The target is a bacterial TfoX N-terminal domain-containing protein.

Target sequence: MPDHPTDLFHDVATTALTQPGVATGTMMGFPCLRVGGAFFASCDHRTGDLIVKLPRHRVEQLIDAGRGKPFAPAGRTFREWVLIDDRDEARWVGLIDEARRFVSGQS

Starting nanobody, numbered sequentially rather than by an antibody scheme: QVQLQESGGGLVEAGGSLRLSCLGSGLISSYRAMGWFRQAPGKEREFVASIRSADGRTNYADSVKGRFTISRDNAKNTVYLQMSSLKPEDTAVYYCAGYYWPYPWVWGQGTQVTVSS

Here is the predicted structure of the unmutated complex.
């Protein structure tokens, strides 16, 4: 079985992919999950860190609590995306589902 | 391309048990996950259970937790769904499925399960 930095993301993504309307995609070269055409979760292909789309206040809350980091590719901070660099699978499943619900509610 | 063939469906009384099997024409261990979905007449296909290839971790829909068990036997290239304490609302066509990123789910043809009251 291959041991790649993105293996945890691909494994936890299978849970999200059981949900109606969830599909794969690519965002800035990173593997992504989308629902209704909108991206809600991704993985940095080099580090394996999780990146999830959440409301701005939720992103700020996570960062302020030391539970997430700014997602700032190419020096631009994305205020509705947060980087998660732990490897807590249960937490990842929960955050991905939170992100899916957030993005589904925007449409 | 791997094809999935379900078997073991049939008519069973409420409270009874049934074991579904899913045989792959190629290695089922090559998928990230194997699973079972079901579709009742007039309803959307819904998730039932899954098993991850990497570590064997299972997931279940709330409606079947404690009653259904997914398992696999890699030597026989087969995934099973053991169904117990069956209810009329479990009546559906049951589909085996395999998932490998980034491709769509590969589906079997389905096997009918009918639970009489």
């Amino acid at each position: 079985m291959p041991d790649h930095p993105t293996d945890l993301f691909h494994d936890v993504a299978t849970t999200a992919l059981t949900q109606p309307g969830v599909a794969t995609g690519t965002m800035m070269g990173f593997p992504c999950l989308r629902v209704g055409g909108a991206f809600f979760a991704s993985c940095d292909h080099r580090t394996g860190d999780l990146i999830v789309k959440l409301p701005r206040h939720r992103v700020e809350q996570l960062i302020d609590a030391g539970r997430g980091k700014p997602f700032a590719p190419a020096g631009r901070t994305f205020r509705e995306w947060v980087l998660i660099d732990d490897r807590d699978e249960a937490r990842w499943v929960g955050l991905i589902d939170e992100a899916r619900r957030f993005v589904s509610g925007q449409s | 391309q791997v094809q999935l063939q379900e078997s073991g469906g049939g008519l069973v009384e409420a409270g009874g048990s049934l074991r579904l099997s899913c045989l792959g024409s190629g290695l089922i261990s090559s998928y990230r996950a194997m699973g079972w979905f079901r579709q009742a007449p007039g309803k959307e296909r819904e998730f039932v259970a899954s098993i991850r290839s990497a570590d064997g971790r299972t997931n279940y829909a709330d409606s079947v937790k404690g009653r259904f068990t997914i398992s696999r036997d890699n030597a026989k290239n087969t995934v099973y769904l053991q169904m117990s304490s069956l209810k009329p609302e479990d009546t559906a066509v049951y589909y085996c499925a395999g998932y490998y990123w980034p491709y769509p789910w590969v589906w079997g043809q389905g096997t009918q399960v009918t639970v009489s009251s």

Every structure and outcome here is a computed prediction, with no laboratory measurement behind it.

Would a design with A33Q and R52S bind better or worse than the starting nanobody, our first template? Neither; predicted binding is about the same, so the template stays. In the binder's CDR1, Gln33 keeps alanine's contact with target Thr14 and adds a hydrogen bond to target Asp11. In CDR2, Ser52 gives up arginine's packing against target Asp11 and its salt bridge to target Glu89. Gain and loss may cancel, though the binder also sits differently.

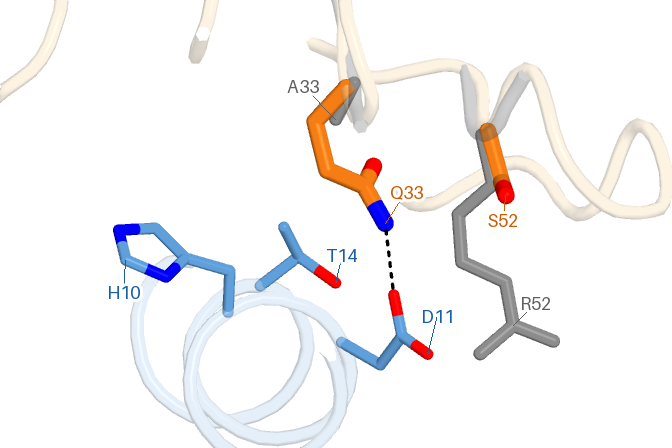
A33Q and R52S near target His10, Asp11 and Thr14, with the old binder laid onto the new pose, old side chains in gray, new ones in orange and target residues in blue. These views use one predicted model apiece and draw its polar contacts as dashes; the description keeps to bonds found in a majority of the models.

Would one anticipate that R32W binds less well than the template? Yes, weaker binding is predicted. The binder's Arg32, in CDR1, forms salt bridges with Asp7 and Asp11 on a target helix and rests against the neighboring His10. With tryptophan, the binder cannot be placed reliably, probably because a neutral ring cannot replace that charge pairing.

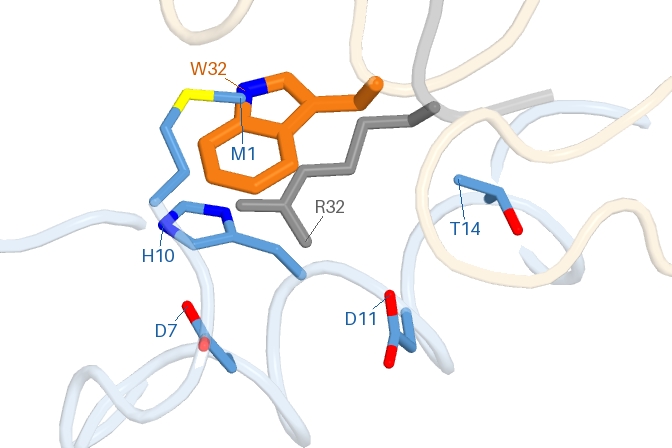
R32W beside target Asp7, His10, Asp11 and Thr14.

Can a design with W101S and W105F, both in CDR3, out-bind the template? No, it is predicted to fall far short. The binder's Trp101 nestles among target Phe9, His10, Leu17, Thr24, Pro31, Cys32 and Leu33, while its Trp105 hydrogen-bonds to the backbone of target Leu17. The new pose is uncertain, but serine would leave that largely nonpolar pocket empty, and phenylalanine lacks a ring NH to donate. Either loss could contribute.

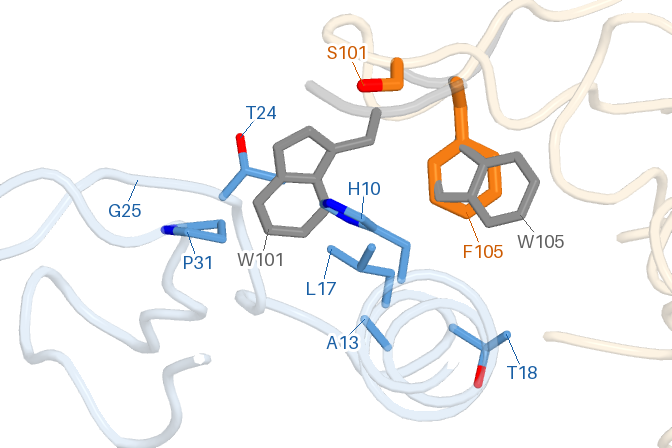
W101S and W105F laid onto the template's pose, near target His10, Leu17, Thr24 and Pro31.

True or false: R32H would favor binding relative to the template? False; it is predicted to disfavor binding, and no dependable pose emerges. Histidine is polar, but shorter than arginine and mostly uncharged. As with tryptophan, the likely cost is the salt bridges to target Asp7 and Asp11.

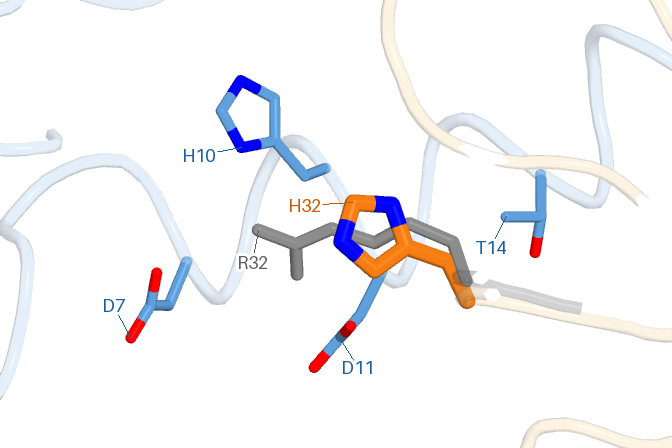
R32H with target Asp7, His10, Asp11 and Thr14.

How does W101M affect the binder's recognition of the target? Predicted recognition suffers greatly, and the binder's placement becomes uncertain. This single substitution isolates the binder's Trp101. Methionine is also hydrophobic, so the pocket between the target's helix and strands seems to need the size and flat shape of tryptophan as well.

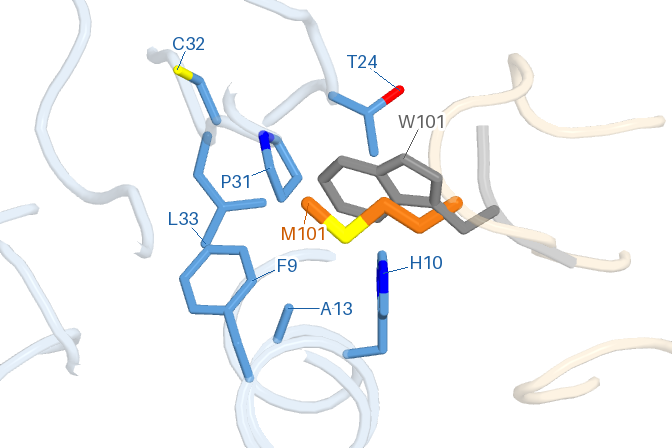
W101M among target Phe9, His10, Thr24, Pro31 and Leu33.

Is S53A with W101D a gain, a loss or a wash? A large predicted loss, with no trustworthy pose. The binder's Ser53, in CDR2, has no lasting target contact to lose. Aspartate at 101 is the likelier cause, since it would put a small, charged group where tryptophan meets target Phe9, Leu17 and Pro31.

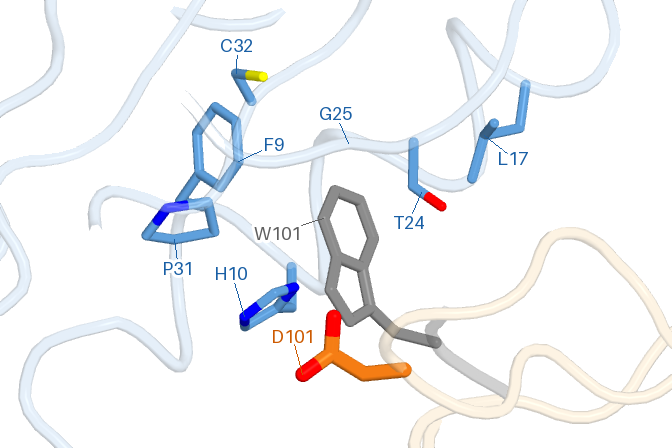
W101D among target Phe9, His10, Leu17, Thr24 and Pro31.

Would W101Y with W105F bind better or worse than the template? Far worse, by prediction, and the pose is unresolved. Both binder positions remain aromatic, so a ring at each appears insufficient. Tyrosine may fit the pocket poorly, while phenylalanine cannot keep the side-chain hydrogen bond to target Leu17.

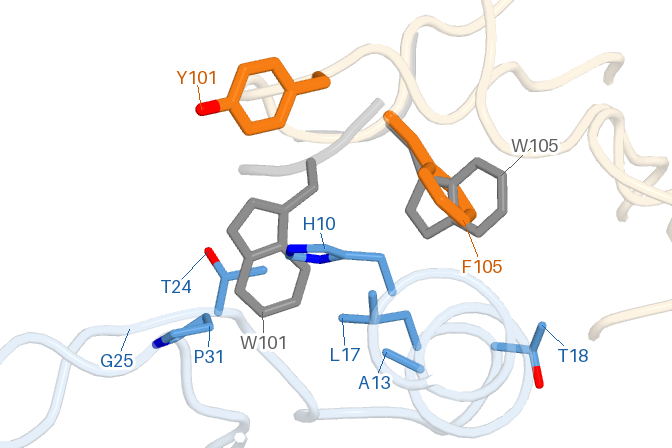
W101Y and W105F laid onto the template's pose, near target His10, Leu17, Thr24 and Pro31.

Should we expect P102T to bind less well than the template? Yes, much weaker binding is predicted. The binder's Pro102, in CDR3, makes a backbone hydrogen bond to Thr24 on a target strand, whereas the threonine design has no reliable placement. Proline restricts the backbone, and may hold both this bond and the adjacent Trp101 in position.

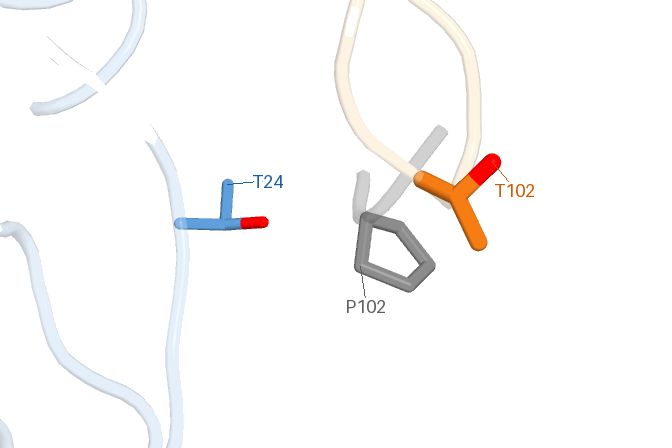
P102T laid onto the template's pose, beside target Thr24.

Can N59G with W105F out-bind the template? No, it falls short in the prediction, and its contacts cannot be read with confidence. In the template, CDR2's Asn59 only grazes target Thr15. Glycine could loosen that part of the binder, and phenylalanine would forfeit Trp105's bond to the backbone of target Leu17, but the effects cannot be separated.

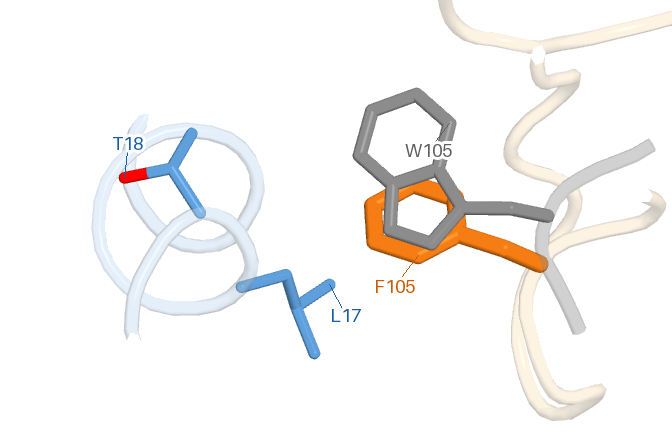
W105F beside target Leu17 and Thr18.

Is it true that R32L with P102E would favor binding? False; the pair is predicted to disfavor it strongly, leaving the pose in doubt. Leucine cannot form arginine's salt bridges to target Asp7 and Asp11, and glutamate removes proline's constraint next to target Thr24. Both plausibly contribute.

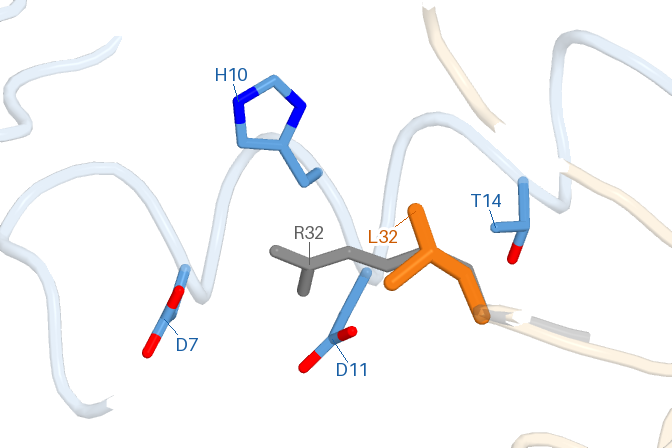
R32L laid onto the template's pose, near target Asp7, His10, Asp11 and Thr14.

What do A54S and P102V do to recognition of the target? Modelled recognition suffers badly, with no convincing pose. The binder's Ala54, in CDR2, merely brushes target Asp11, whereas its Pro102 bonds to target Thr24. Valine, like threonine, branches close to the backbone and may distort CDR3, although A54S could share the blame.

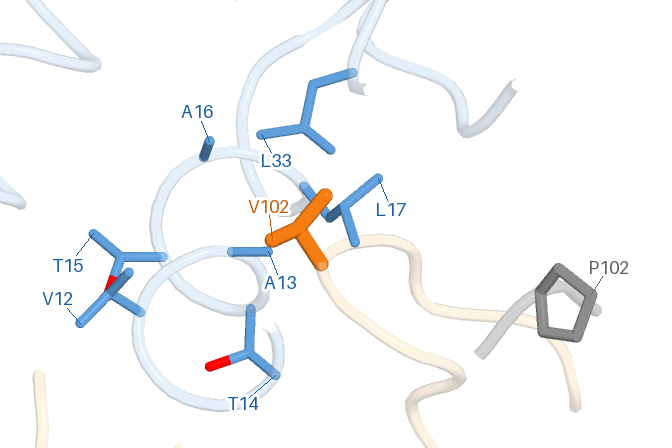
P102V laid onto the template's pose, with target Ala13, Thr14, Leu17 and Leu33.

A quick check on A54S with P102E: gain, loss or wash? A predicted loss, again without a settled pose. With Ser54 common to both designs, glutamate at binder position 102 costs less than valine. It may be easier to accommodate near target Thr24, but neither supplies proline's rigidity.

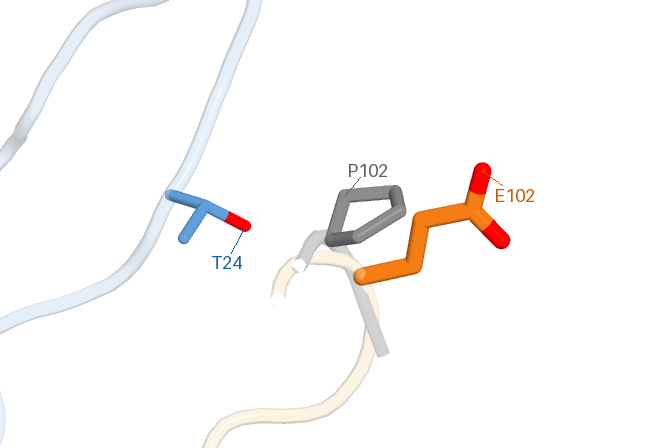
P102E beside target Thr24.

Would S53A alone bind better or worse than the template? Neither; computed binding is about the same, and the template is kept. Neither serine nor alanine at this binder position holds a contact with the target. That supports W101D as the cause of the earlier loss when the two were paired.

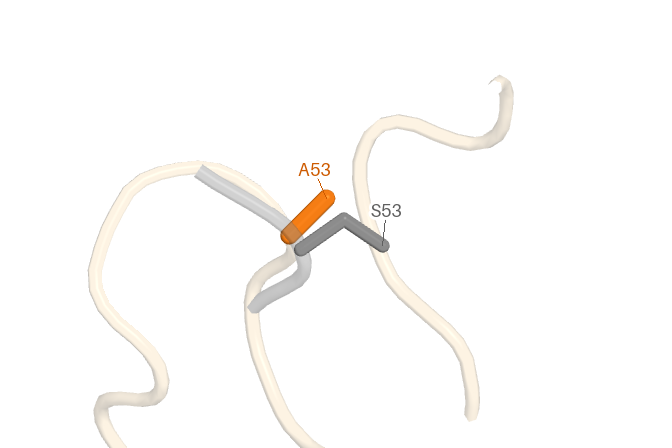
S53A, with no target residue close enough to be drawn.

Would one anticipate that Y99M binds less well than the template? No; far better binding is predicted, and this design becomes the template. In CDR3, Met99 lies against target Thr14 and Leu17 just as tyrosine does, and the binder's Arg52 gains a hydrogen bond to the backbone of target Asp11. A slimmer, flexible side chain may let the binder settle better against the helix, though the contacts only partly explain so large a gain.

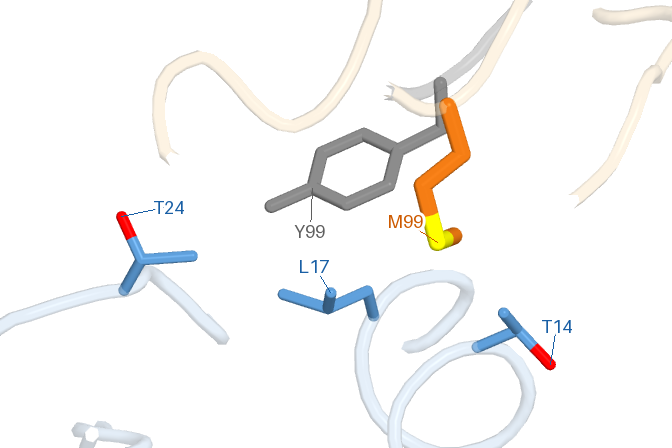
Y99M near target Thr14, Leu17 and Thr24.

Can R32W with Y100K out-bind this new template? No, it is predicted to fall far short, and cannot be placed with any certainty. The binder's Tyr100, in CDR3, has no persistent target contact. Losing Arg32's salt bridges to target Asp7 and Asp11 probably hurts again, but this pair does not reveal lysine's share.

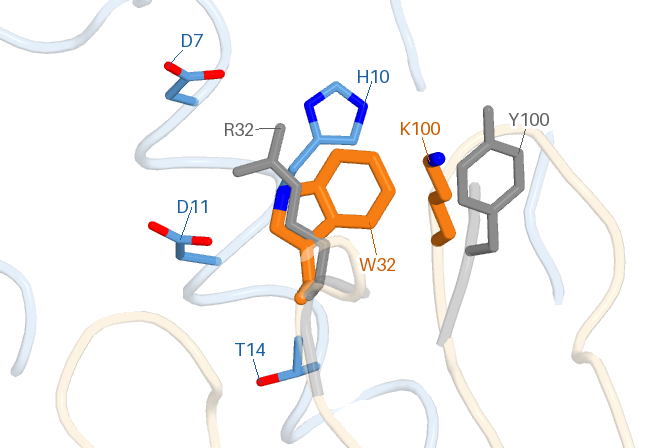
R32W and Y100K laid onto the template's pose, with target Asp7, His10, Asp11 and Thr14.

True or false: Y100K with P104N would favor binding? True, as predicted, and both substitutions join the template. The binder's Lys100, like tyrosine, makes no stable target contact. Further along CDR3, Asn104 trades proline's packing against target Leu17 and Thr24 for contact with target Ala23. Meanwhile, the binder's Trp105 gains packing against target Leu17, and its Met99 loses touch with target Thr14. The loop may be reseating against the target strand, but neither substitution can take sole credit.

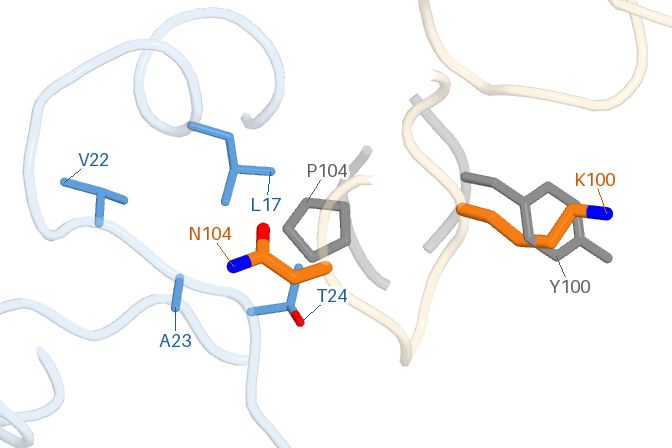
P104N and Y100K with target Leu17, Val22, Ala23 and Thr24.

How do S50T and R57V, both in CDR2, affect recognition? Predicted recognition improves, and both are carried forward. The binder's Thr50 only skims target Thr18, as serine does, while Val57 gives up arginine's salt bridge to target Glu89 and finds no replacement. Elsewhere, the binder's Trp101 adds contact with target Ala13. A subtle change in seating is possible, but the local contacts do not explain the gain.

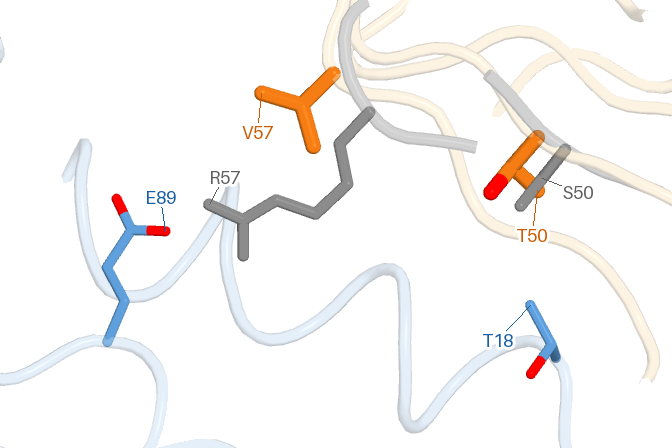
S50T and R57V with target Thr18 and Glu89.

The best design overall carries S50T, R57V, Y99M, Y100K and P104N. Its interface is modelled with confidence, and it is predicted to bind far better than the start.

Final sequence: QVQLQESGGGLVEAGGSLRLSCLGSGLISSYRAMGWFRQAPGKEREFVATIRSADGVTNYADSVKGRFTISRDNAKNTVYLQMSSLKPEDTAVYYCAGMKWPYNWVWGQGTQVTVSS

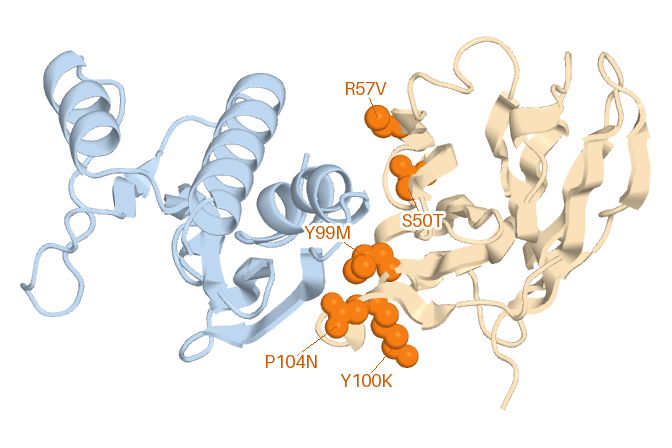
The whole final complex, with the target in pale blue, the binder in pale orange and side chains that differ from the start as orange spheres.

For this target, the predictions favor a binder with tryptophan at 101, filling the pocket between helix and strands, and proline beside it at 102. They favor arginine at 32, facing target Asp7 and Asp11, and flexible, nonpolar methionine over tyrosine at 99, against target Leu17.

Around that core, the best design's Trp105 bonds to the backbone of target Leu17, its Asn104 hydrogen-bonds with target Thr24, its Arg52 pairs with target Glu89, and its framework Phe37 and Phe47 rest against target Thr18. None of these is tested alone, and not every salt bridge appears necessary, since the design improves while losing the one from binder position 57.

The predictions argue against removing the positive charge at binder position 32, shrinking the side chain at 101 or replacing proline at 102. More tentatively, they also disfavor giving up the hydrogen-bond donor at 105.